# Minibinder design against nucleoside diphosphate kinase

Target, nucleoside diphosphate kinase from Protostomia: MERTFIMVKPDGVQRGLVGEIIQRFERRGYKLIAVKMIHASEQLLQTHYEALKSLPFFTNLVAYMSSGPVVPMVFEGRKAVENGRTMLGATRPEASCPGSIRGDFCQDVGRNVVHGSDSVESANREINLWFSPLELCRYEQGINTWIHE

Starting binder: QRRFSRSRRERKRLLNELDRLYRELERRARSPRGARAARRVERRAIEILADFGDLESLAEAVEIMRRELRRR

Predicted complex (target, then binder):
């Protein structure tokens, strides 16, 4: 079953939207596989943003993201990556549909509260970077037959 | 595989454009007014790229820099 990486960013944590974001995914029928709250190390962030390291502001980006807690999480279900991004809304909140997280809760692009992987390849990379295999839970949902045919 | 290659090519294109635009912004930052504008744009780009460099975030950072460079 497809998995996606979702992460509540420092602004989303400060706004108290962690529970709301988890609830929306679970209500859609996505299975929660992992979640944690961490102060990300600079080393983790340097690896995560490795594609951006040639940019002059790379050090400031890493410092910004390491200055407060984030909440990475993994959800599993049909088309989790594509549907996860639809549920988040567009990067710009003013372009986000009502009912999406950003459309409902955000005003500005620099405060769009949450990240979701943009491809299955990116999702796999981000999951493996942010979680060890021991942090990914395998379990059967009792309601699985009411979500899937 | 081809979908992953297209995404990777577009990411590289956006990163190259972002680097080019930032260097132009740095050239304008030789004045105090230009320096303040450059720092403001950098902060905005950092906040947007905190969305971990996905294609939409990269494209938005590029557009913000283009918009600033269109200002005199």
């Amino acid at each position: 079953m497809e998995r996606t990486f979702i992460m509540v960013k420092p602004d989303g944590v400060q706004r108290g939207l962690v529970g709301e974001i988890i609830q929306r995914f679970e209500r859609r029928g996505y299975k929660l596989i992992a979640v944690k709250m961490i102060h990300a190390s600079e080393q983790l962030l340097q690896t995560h943003y490795e594609a951006l390291k040639s940019l002059p502001f790379f050090t400031n980006l890493v410092a910004y993201m390491s200055s407060g807690p984030v909440v990475p999480m993994v959800f599993e279900g049909r088309k989790a990556v594509e549907n996860g991004r639809t549920m988040l809304g567009a990067t710009r909140p003013e372009a986000s549909c009502p009912g999406s997280i950003r459309g409902d809760f955000c005003q500005d692009v620099g405060r769009n509260v949450v990240h979701g992987s943009d491809s299955v390849e990116s999702a796999n990379r981000e999951i493996n970077l942010w979680f060890s295999p021991l942090e990914l839970c395998r379990y059967e949902q009792g309601i699985n037959t009411w979500i899937h045919e | 595989q081809r979908r992953f290659s297209r995404s990777r090519r577009e990411r590289k294109r956006l990163l190259n454009e972002l680097d080019r635009l930032y260097r132009e912004l740095e050239r304008r930052a030789r004045s105090p007014r230009g320096a303040r504008a450059a720092r403001r744009v950098e902060r905005r780009a950092i906040e947007i790229l905190a969305d971990f460099g996905d294609l939409e975030s990269l494209a938005e950072a590029v557009e913000i820099m283009r918009r600033e460079l269109r200002r005199r």

Nothing here is measured in a lab: the structures and the effect of every change are computed predictions.

## The end of helix 2 and its neighbours

The first variant changes A to Y at position 50, and predicted affinity falls. In the parent sequence, A50 sits late in binder helix 2, against target Y64 and M65, with its backbone hydrogen-bonded to target Y49. The variant cannot be placed reliably on the target, plausibly because the ring is too large for this site.

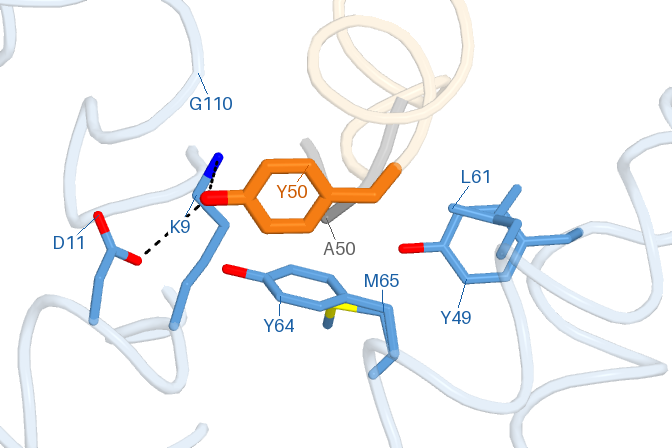
A to Y at position 50 near target Y49, Y64 and M65, with the old side chain gray, the new one orange and target residues blue. Dashes in these pictures mark polar contacts in a single prediction; a bond that most other predictions lack is treated as absent in the text.

Changing L to R at position 18, L to Y at position 49 and L to N at position 55 is expected to hurt badly. Binder L18 (helix 1) rests on target L55, binder L49 (helix 2) on target F57 and L61, and the backbone of binder L55 (helix 3) hydrogen-bonds to target D118. No dependable complex emerges. Disturbed hydrophobic packing is a likely cause, though no single change can be blamed.

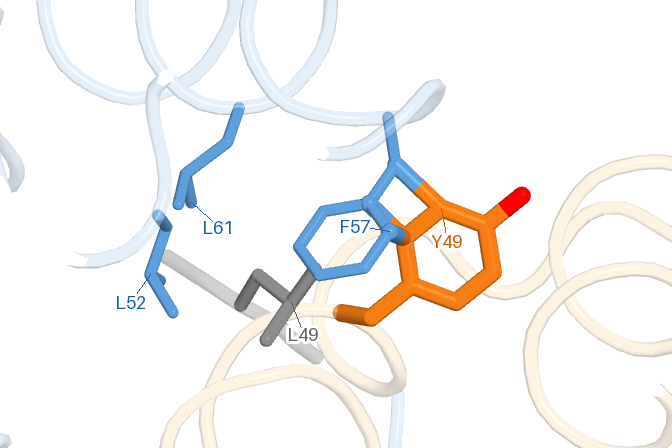
L to Y at position 49, with target L52, F57 and L61.

With R to N at position 44, A to F at position 50 and D to E at position 51, predicted affinity drops. Binder R44 only grazes target V109, whereas binder D51 forms a salt bridge with target R102 and hydrogen-bonds to target H115. The new contacts are uncertain, but larger side chains at 50 and 51 may crowd the helix end.

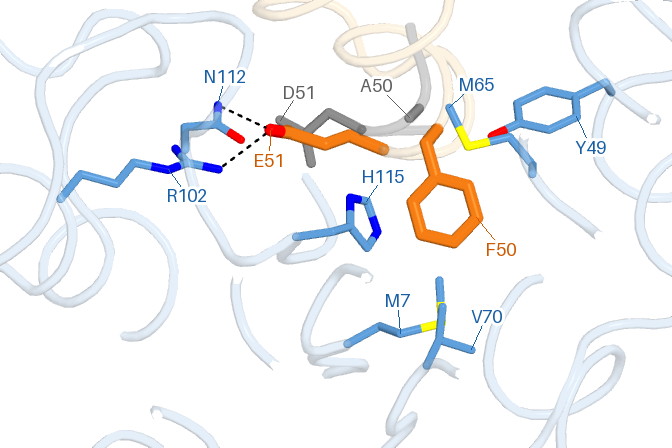
D to E at position 51 and A to F at position 50, with target Y49, M65, R102 and H115.

The next variant has L to E at position 18, I to N at position 46 and D to Y at position 51, and its predicted affinity falls sharply. Binder I46 normally lies against target F57, N60, L61 and Y64. Making positions 18 and 46 polar probably weakens hydrophobic packing, and tyrosine cannot replace the salt bridge to target R102, but the modelled complex is too uncertain to tell.

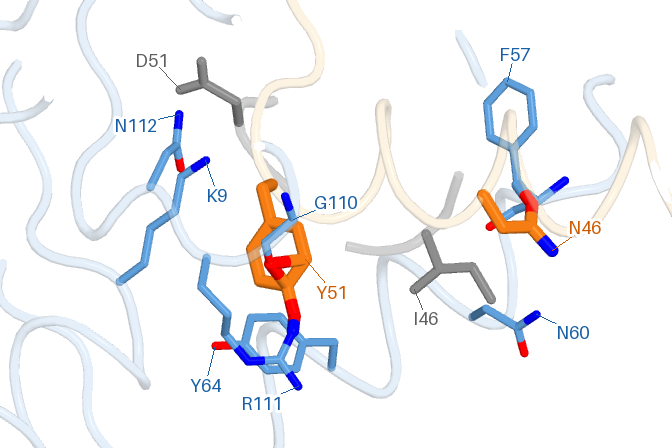
D to Y at position 51 and I to N at position 46, with target K9, F57, N60 and Y64.

A to S at position 50 leaves predicted affinity about level. Serine is small enough to keep alanine's contacts, and its hydroxyl adds a hydrogen bond to target K9. Elsewhere, binder L55 loses its bond to target D118 and binder E60 leaves target V109, which may offset the gain. The change is not kept.

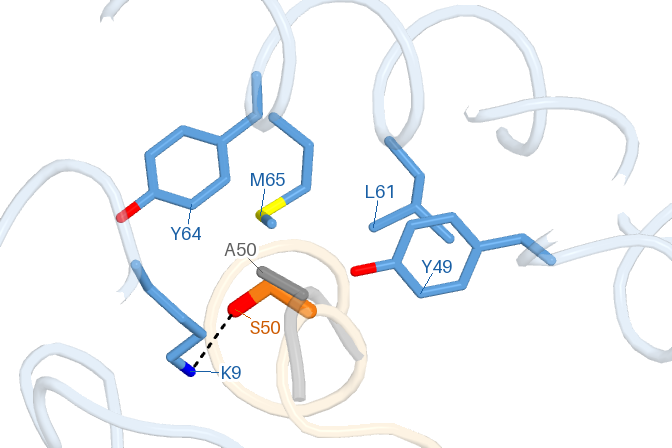
A to S at position 50, with target K9, Y49, Y64 and M65.

## The loop and the flanking helices

Together, R to K at position 23, D to K at position 54 and E to S at position 56 are expected to hurt. Binder R23 has no stable partner, but D54 in the binder's loop and E56 in helix 3 both form salt bridges with target R85. The variant has no reliable placement, perhaps because it removes both acids and brings a positive charge near that arginine.

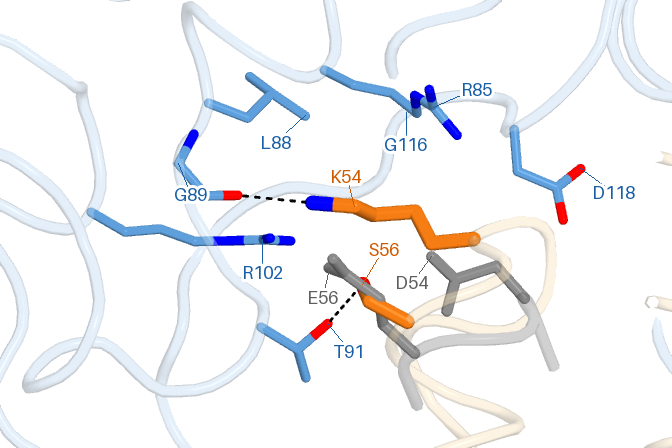
D to K at position 54 and E to S at position 56, with target R85, T91 and D118.

Predicted affinity holds steady with E to I at position 47 and F to M at position 52. Isoleucine gives up a salt bridge to target R111 but touches target Y64 as well as G110. Methionine keeps the ring's contacts with target H48, Y49 and H115, trading M7, M65 and W130 for E126. Neither original side chain seems essential, and the parent sequence stays.

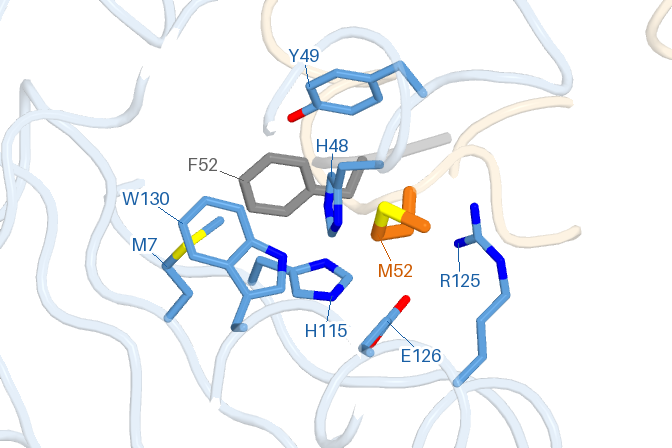
F to M at position 52, with target H48, Y49, H115, E126 and W130.

A variant combining Y to D at position 22, L to Y at position 49 and L to F at position 55 shows a large fall in predicted affinity. Binder Y22 covers target P56 and F57, and binder L49 also meets F57. Disrupting this nonpolar cluster could explain the result, although the new contacts cannot be established and position 55 may contribute.

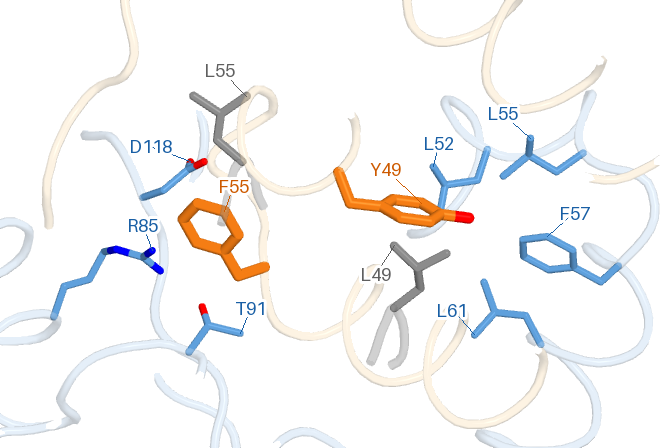
L to Y at position 49 and L to F at position 55, laid onto the parent's pose, with target F57, L61, R85 and D118.

## Along helix 2

Changing E to L at position 42 is expected to help. The glutamate touches target F57 and hydrogen-bonds to target N60, while the leucine has no consistent contact, so its own interactions do not explain the gain. The effect may be indirect: binder Y22 now bonds to target N60, and binder L15 and D19 reach target L55 and P56, though some other contacts are lost. The change enters the parent sequence.

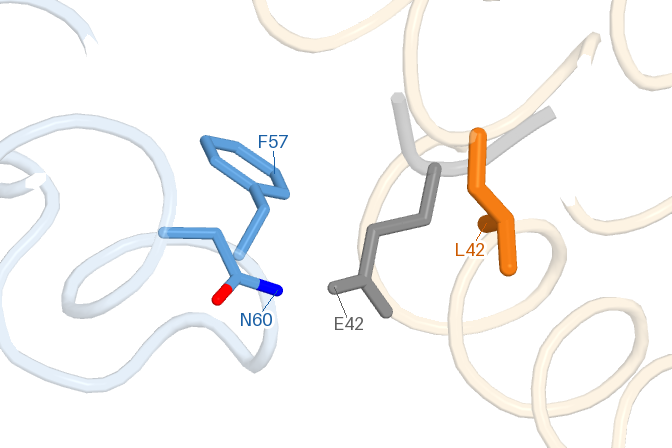
E to L at position 42, with target F57 and N60.

With R to Q at position 44, D to G at position 51 and F to S at position 52, predicted affinity rises. Binder Q44 settles against target V109 and G110, where arginine had no lasting contact. Binder G51 gives up the salt bridge to target R102, but its backbone hydrogen-bonds to target H115 and G116. Binder S52 only brushes the surface, whereas F52 lay against target Y49 and L52.

The binder also shifts on the target, suggesting that smaller residues let the helix end approach more closely. No change is isolated here, and all three are carried forward.

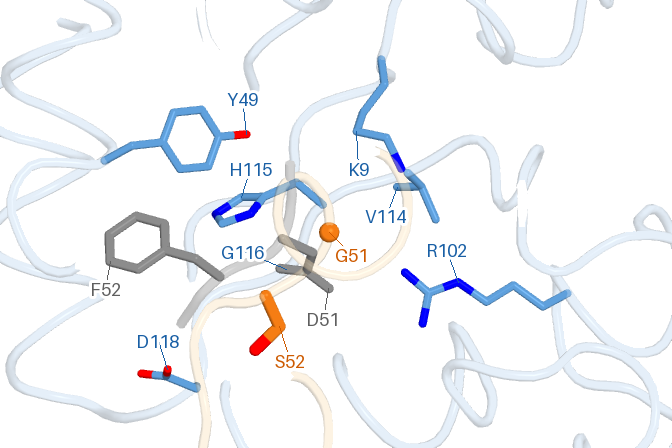
D to G at position 51 and F to S at position 52, with target R102, H115, G116 and D118.

L to F at position 42, R to K at position 43 and E to R at position 47 together lower predicted affinity. In the parent's shifted pose, binder E47 forms a salt bridge with target K9 and hydrogen-bonds to target Y64 and the backbone of N112 and V113. Arginine loses these bonds and sits near the similarly charged target R111, a plausible penalty. Position 42 also loses its contact with target F57, and binder K43 finds no partner.

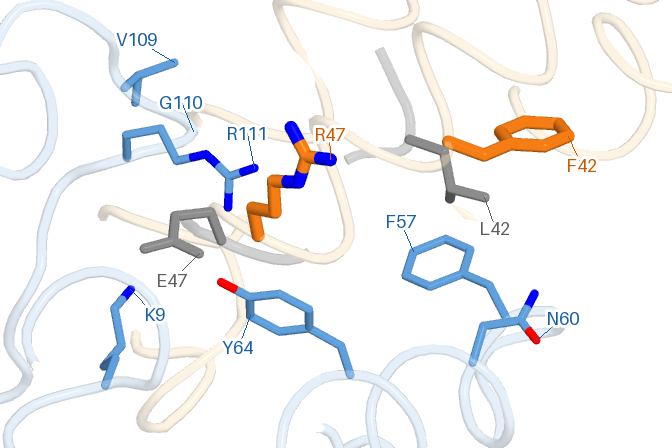
E to R at position 47 and L to F at position 42, with target K9, F57, Y64 and R111.

Predicted affinity falls steeply for L to V at position 42, I to F at position 46 and E to D at position 47. No trustworthy complex is obtained. Phenylalanine may overfill the space that binder I46 occupies among target F57, N60, L61 and Y64, while the shorter valine and aspartate may not reach their old partners.

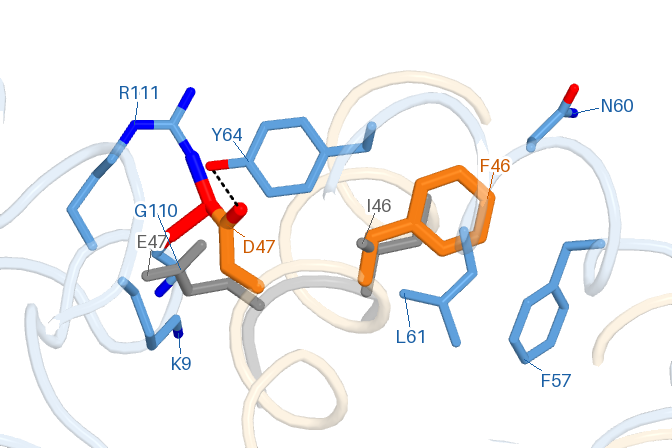
E to D at position 47 and I to F at position 46, with target K9, F57, L61 and Y64.

The combination of R to E at position 23, R to K at position 43 and E to R at position 47 is expected to hurt. Neither binder E23 nor K43 engages the target steadily. Binder R47 again lacks the salt bridge to target K9 and lies near target R111. It is the likeliest cause, although both variants containing it also carry K43.

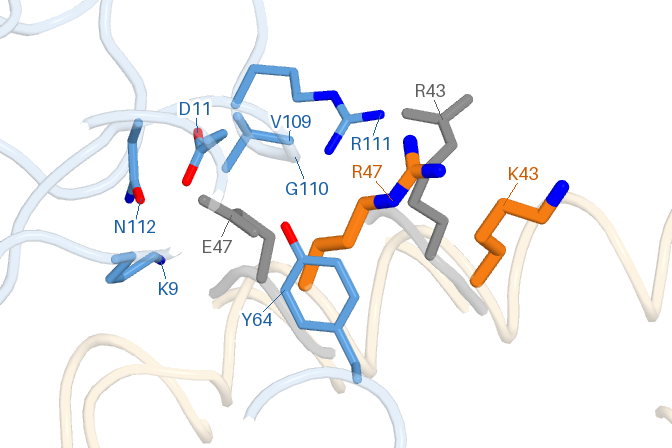
E to R at position 47 and R to K at position 43, with target K9, Y64, R111 and N112.

Changing D to T at position 19 and A to T at position 50 raises predicted affinity. Binder T19 rests on target P56, which aspartate scarcely reached. Binder T50 keeps the backbone bonds to target Y49 and H115, hydrogen-bonds to target K9, and fits against target Y49, L61 and M65. Threonine offers a hydroxyl and a methyl group in little space, which appears to suit this partly polar site. The two effects cannot be separated, and both changes join the parent sequence.

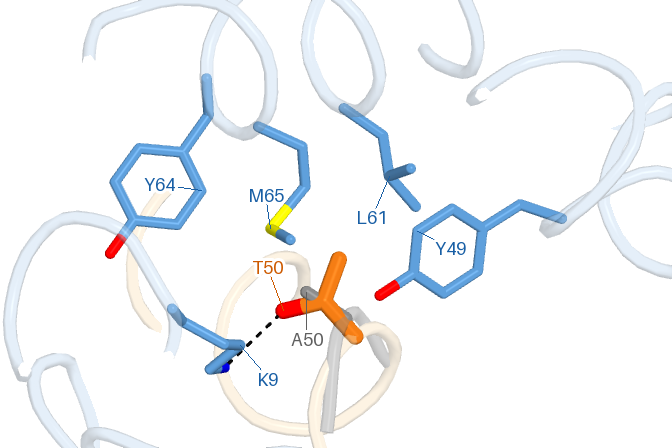
A to T at position 50, with target K9, Y49, L61 and M65.

## Around target K9 and H115

E to Q at position 47 makes little difference to predicted affinity. Glutamine replaces the salt bridge to target K9 with a hydrogen bond and retains the contacts with target Y64, G110, R111 and N112. It also removes a negative charge near target D11, so lost attraction and relieved repulsion may balance. The parent sequence keeps E47.

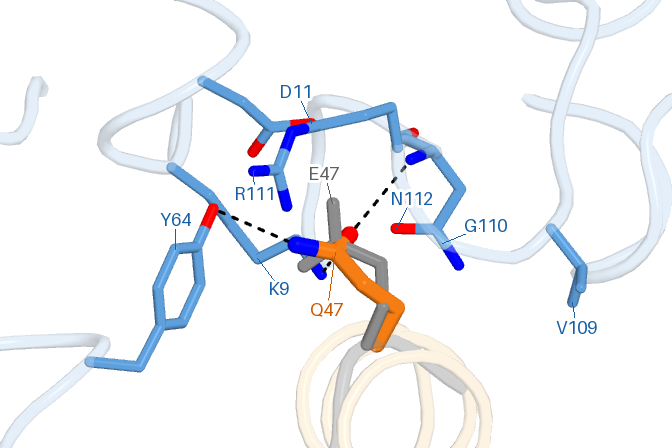
E to Q at position 47, with target K9, D11, Y64 and N112.

With E to N at position 47, predicted affinity is essentially unchanged. The shorter amide loses the salt bridge and the contacts with target Y64 and R111, and bonds to the backbone of target G110 instead. The binder's backbone bonds to target K9 and N112 persist, suggesting that they matter more than the negative charge. This change is not adopted either.

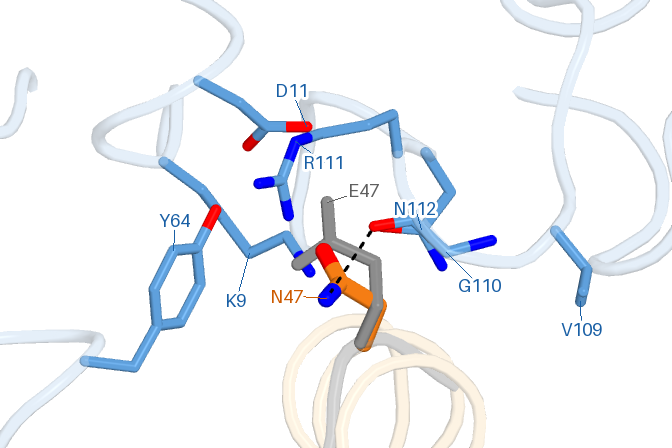
E to N at position 47, with target K9, Y64, G110 and N112.

G to A at position 51 is expected to hurt severely. Binder G51, at the end of helix 2, makes a backbone-to-backbone hydrogen bond with target G116, and adding a methyl group leaves no convincing placement. Aspartate was accommodated here before the binder shifted, so the need for glycine probably belongs to the newer pose, through tight space or backbone geometry.

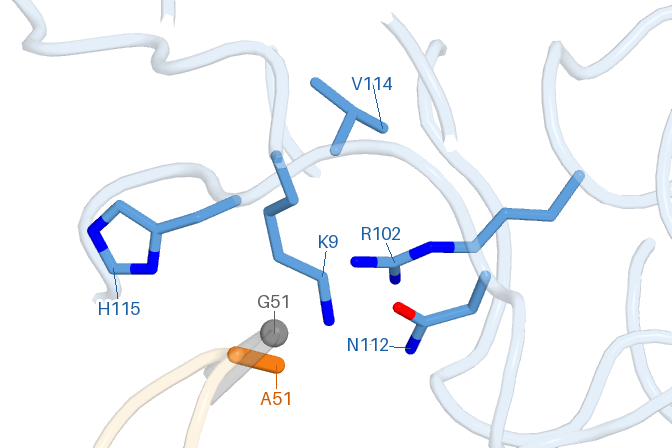
G to A at position 51, with target K9, R102, V114 and H115.

## The surface around target L55 and F57

On its own, L to Y at position 49 causes a large drop in predicted affinity. Binder L49 leans on target F57, and with tyrosine the complex is no longer well defined. The larger, more polar ring probably does not fit, which may also help explain the two earlier variants containing it.

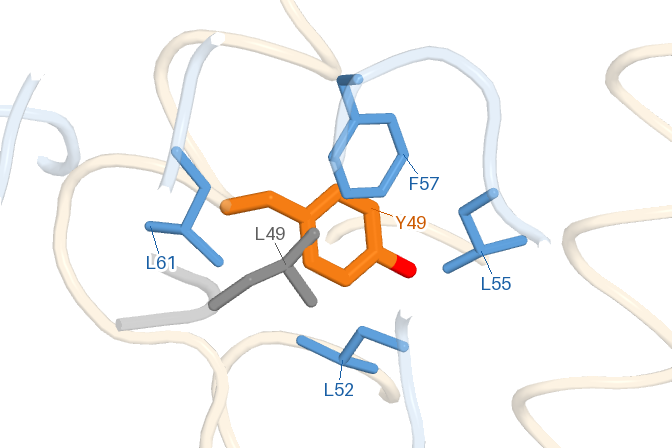
L to Y at position 49, with target L52, L55, F57 and L61.

For L to F at position 15, predicted affinity falls a long way. Binder L15, in helix 1, touches target L55, and phenylalanine keeps that contact while adding target A51 and L52. Meanwhile binder L42 loses target F57 and binder I46 loses target Y64. The ring may displace helix 2, but the contacts do not clearly account for so large a fall. Leucine stays.

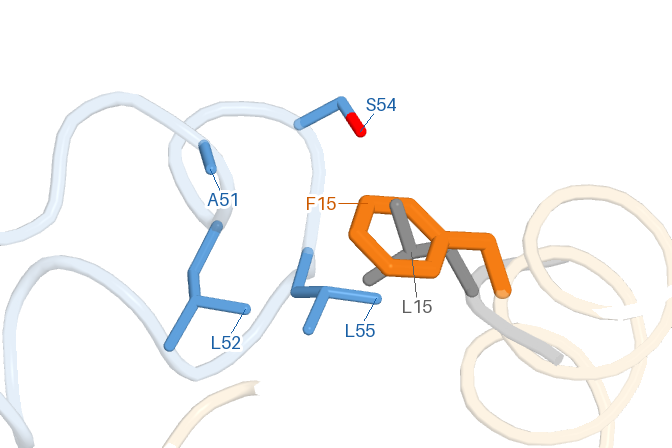
L to F at position 15, with target A51, L52, S54 and L55.

## The whole interface

The best design overall: QRRFSRSRRERKRLLNELTRLYRELERRARSPRGARAARRVLRQAIEILTGSGDLESLAEAVEIMRRELRRR

It carries D to T at position 19, E to L at position 42, R to Q at position 44, A to T at position 50, D to G at position 51 and F to S at position 52. Its predicted affinity is far above that of the starting binder, and its interface is modelled with confidence.

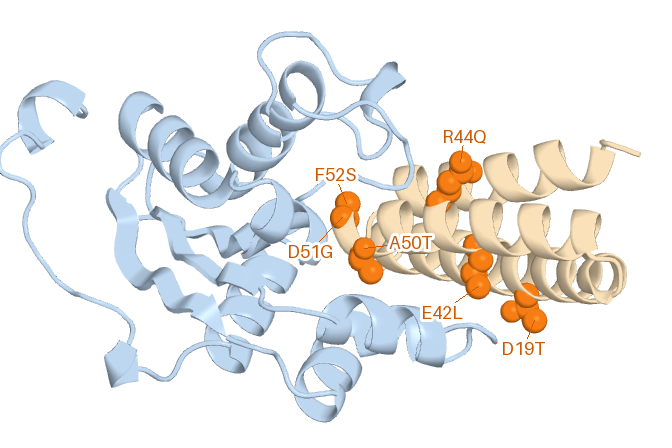
The final complex, with the target pale blue, the binder pale orange and side chains that differ from the start as orange spheres.

The predictions favor a largely nonpolar face over target L55, P56, F57 and L61, supplied by binder L15, L18, T19, Y22, L42, I46 and L49. Fit appears to count for more than size: aromatic replacements at 15 and 49 are each strongly disfavored, as are the combinations that put charged or polar residues at 18, 22 or 46.

At the end of helix 2, they favor small residues: threonine at 50 to reach target K9, glycine at 51 against the backbone of target G116, and, as part of a set, serine at 52 with glutamine further up at 44. Position 47 accepts E, Q or N. Acids at binder 54 and 60 complement target R85 and R92, though neither is tested alone. The predictions argue against rings at 50, even a methyl side chain at 51 in the final pose and, on the evidence of combined changes, positive charge at 47 or 54.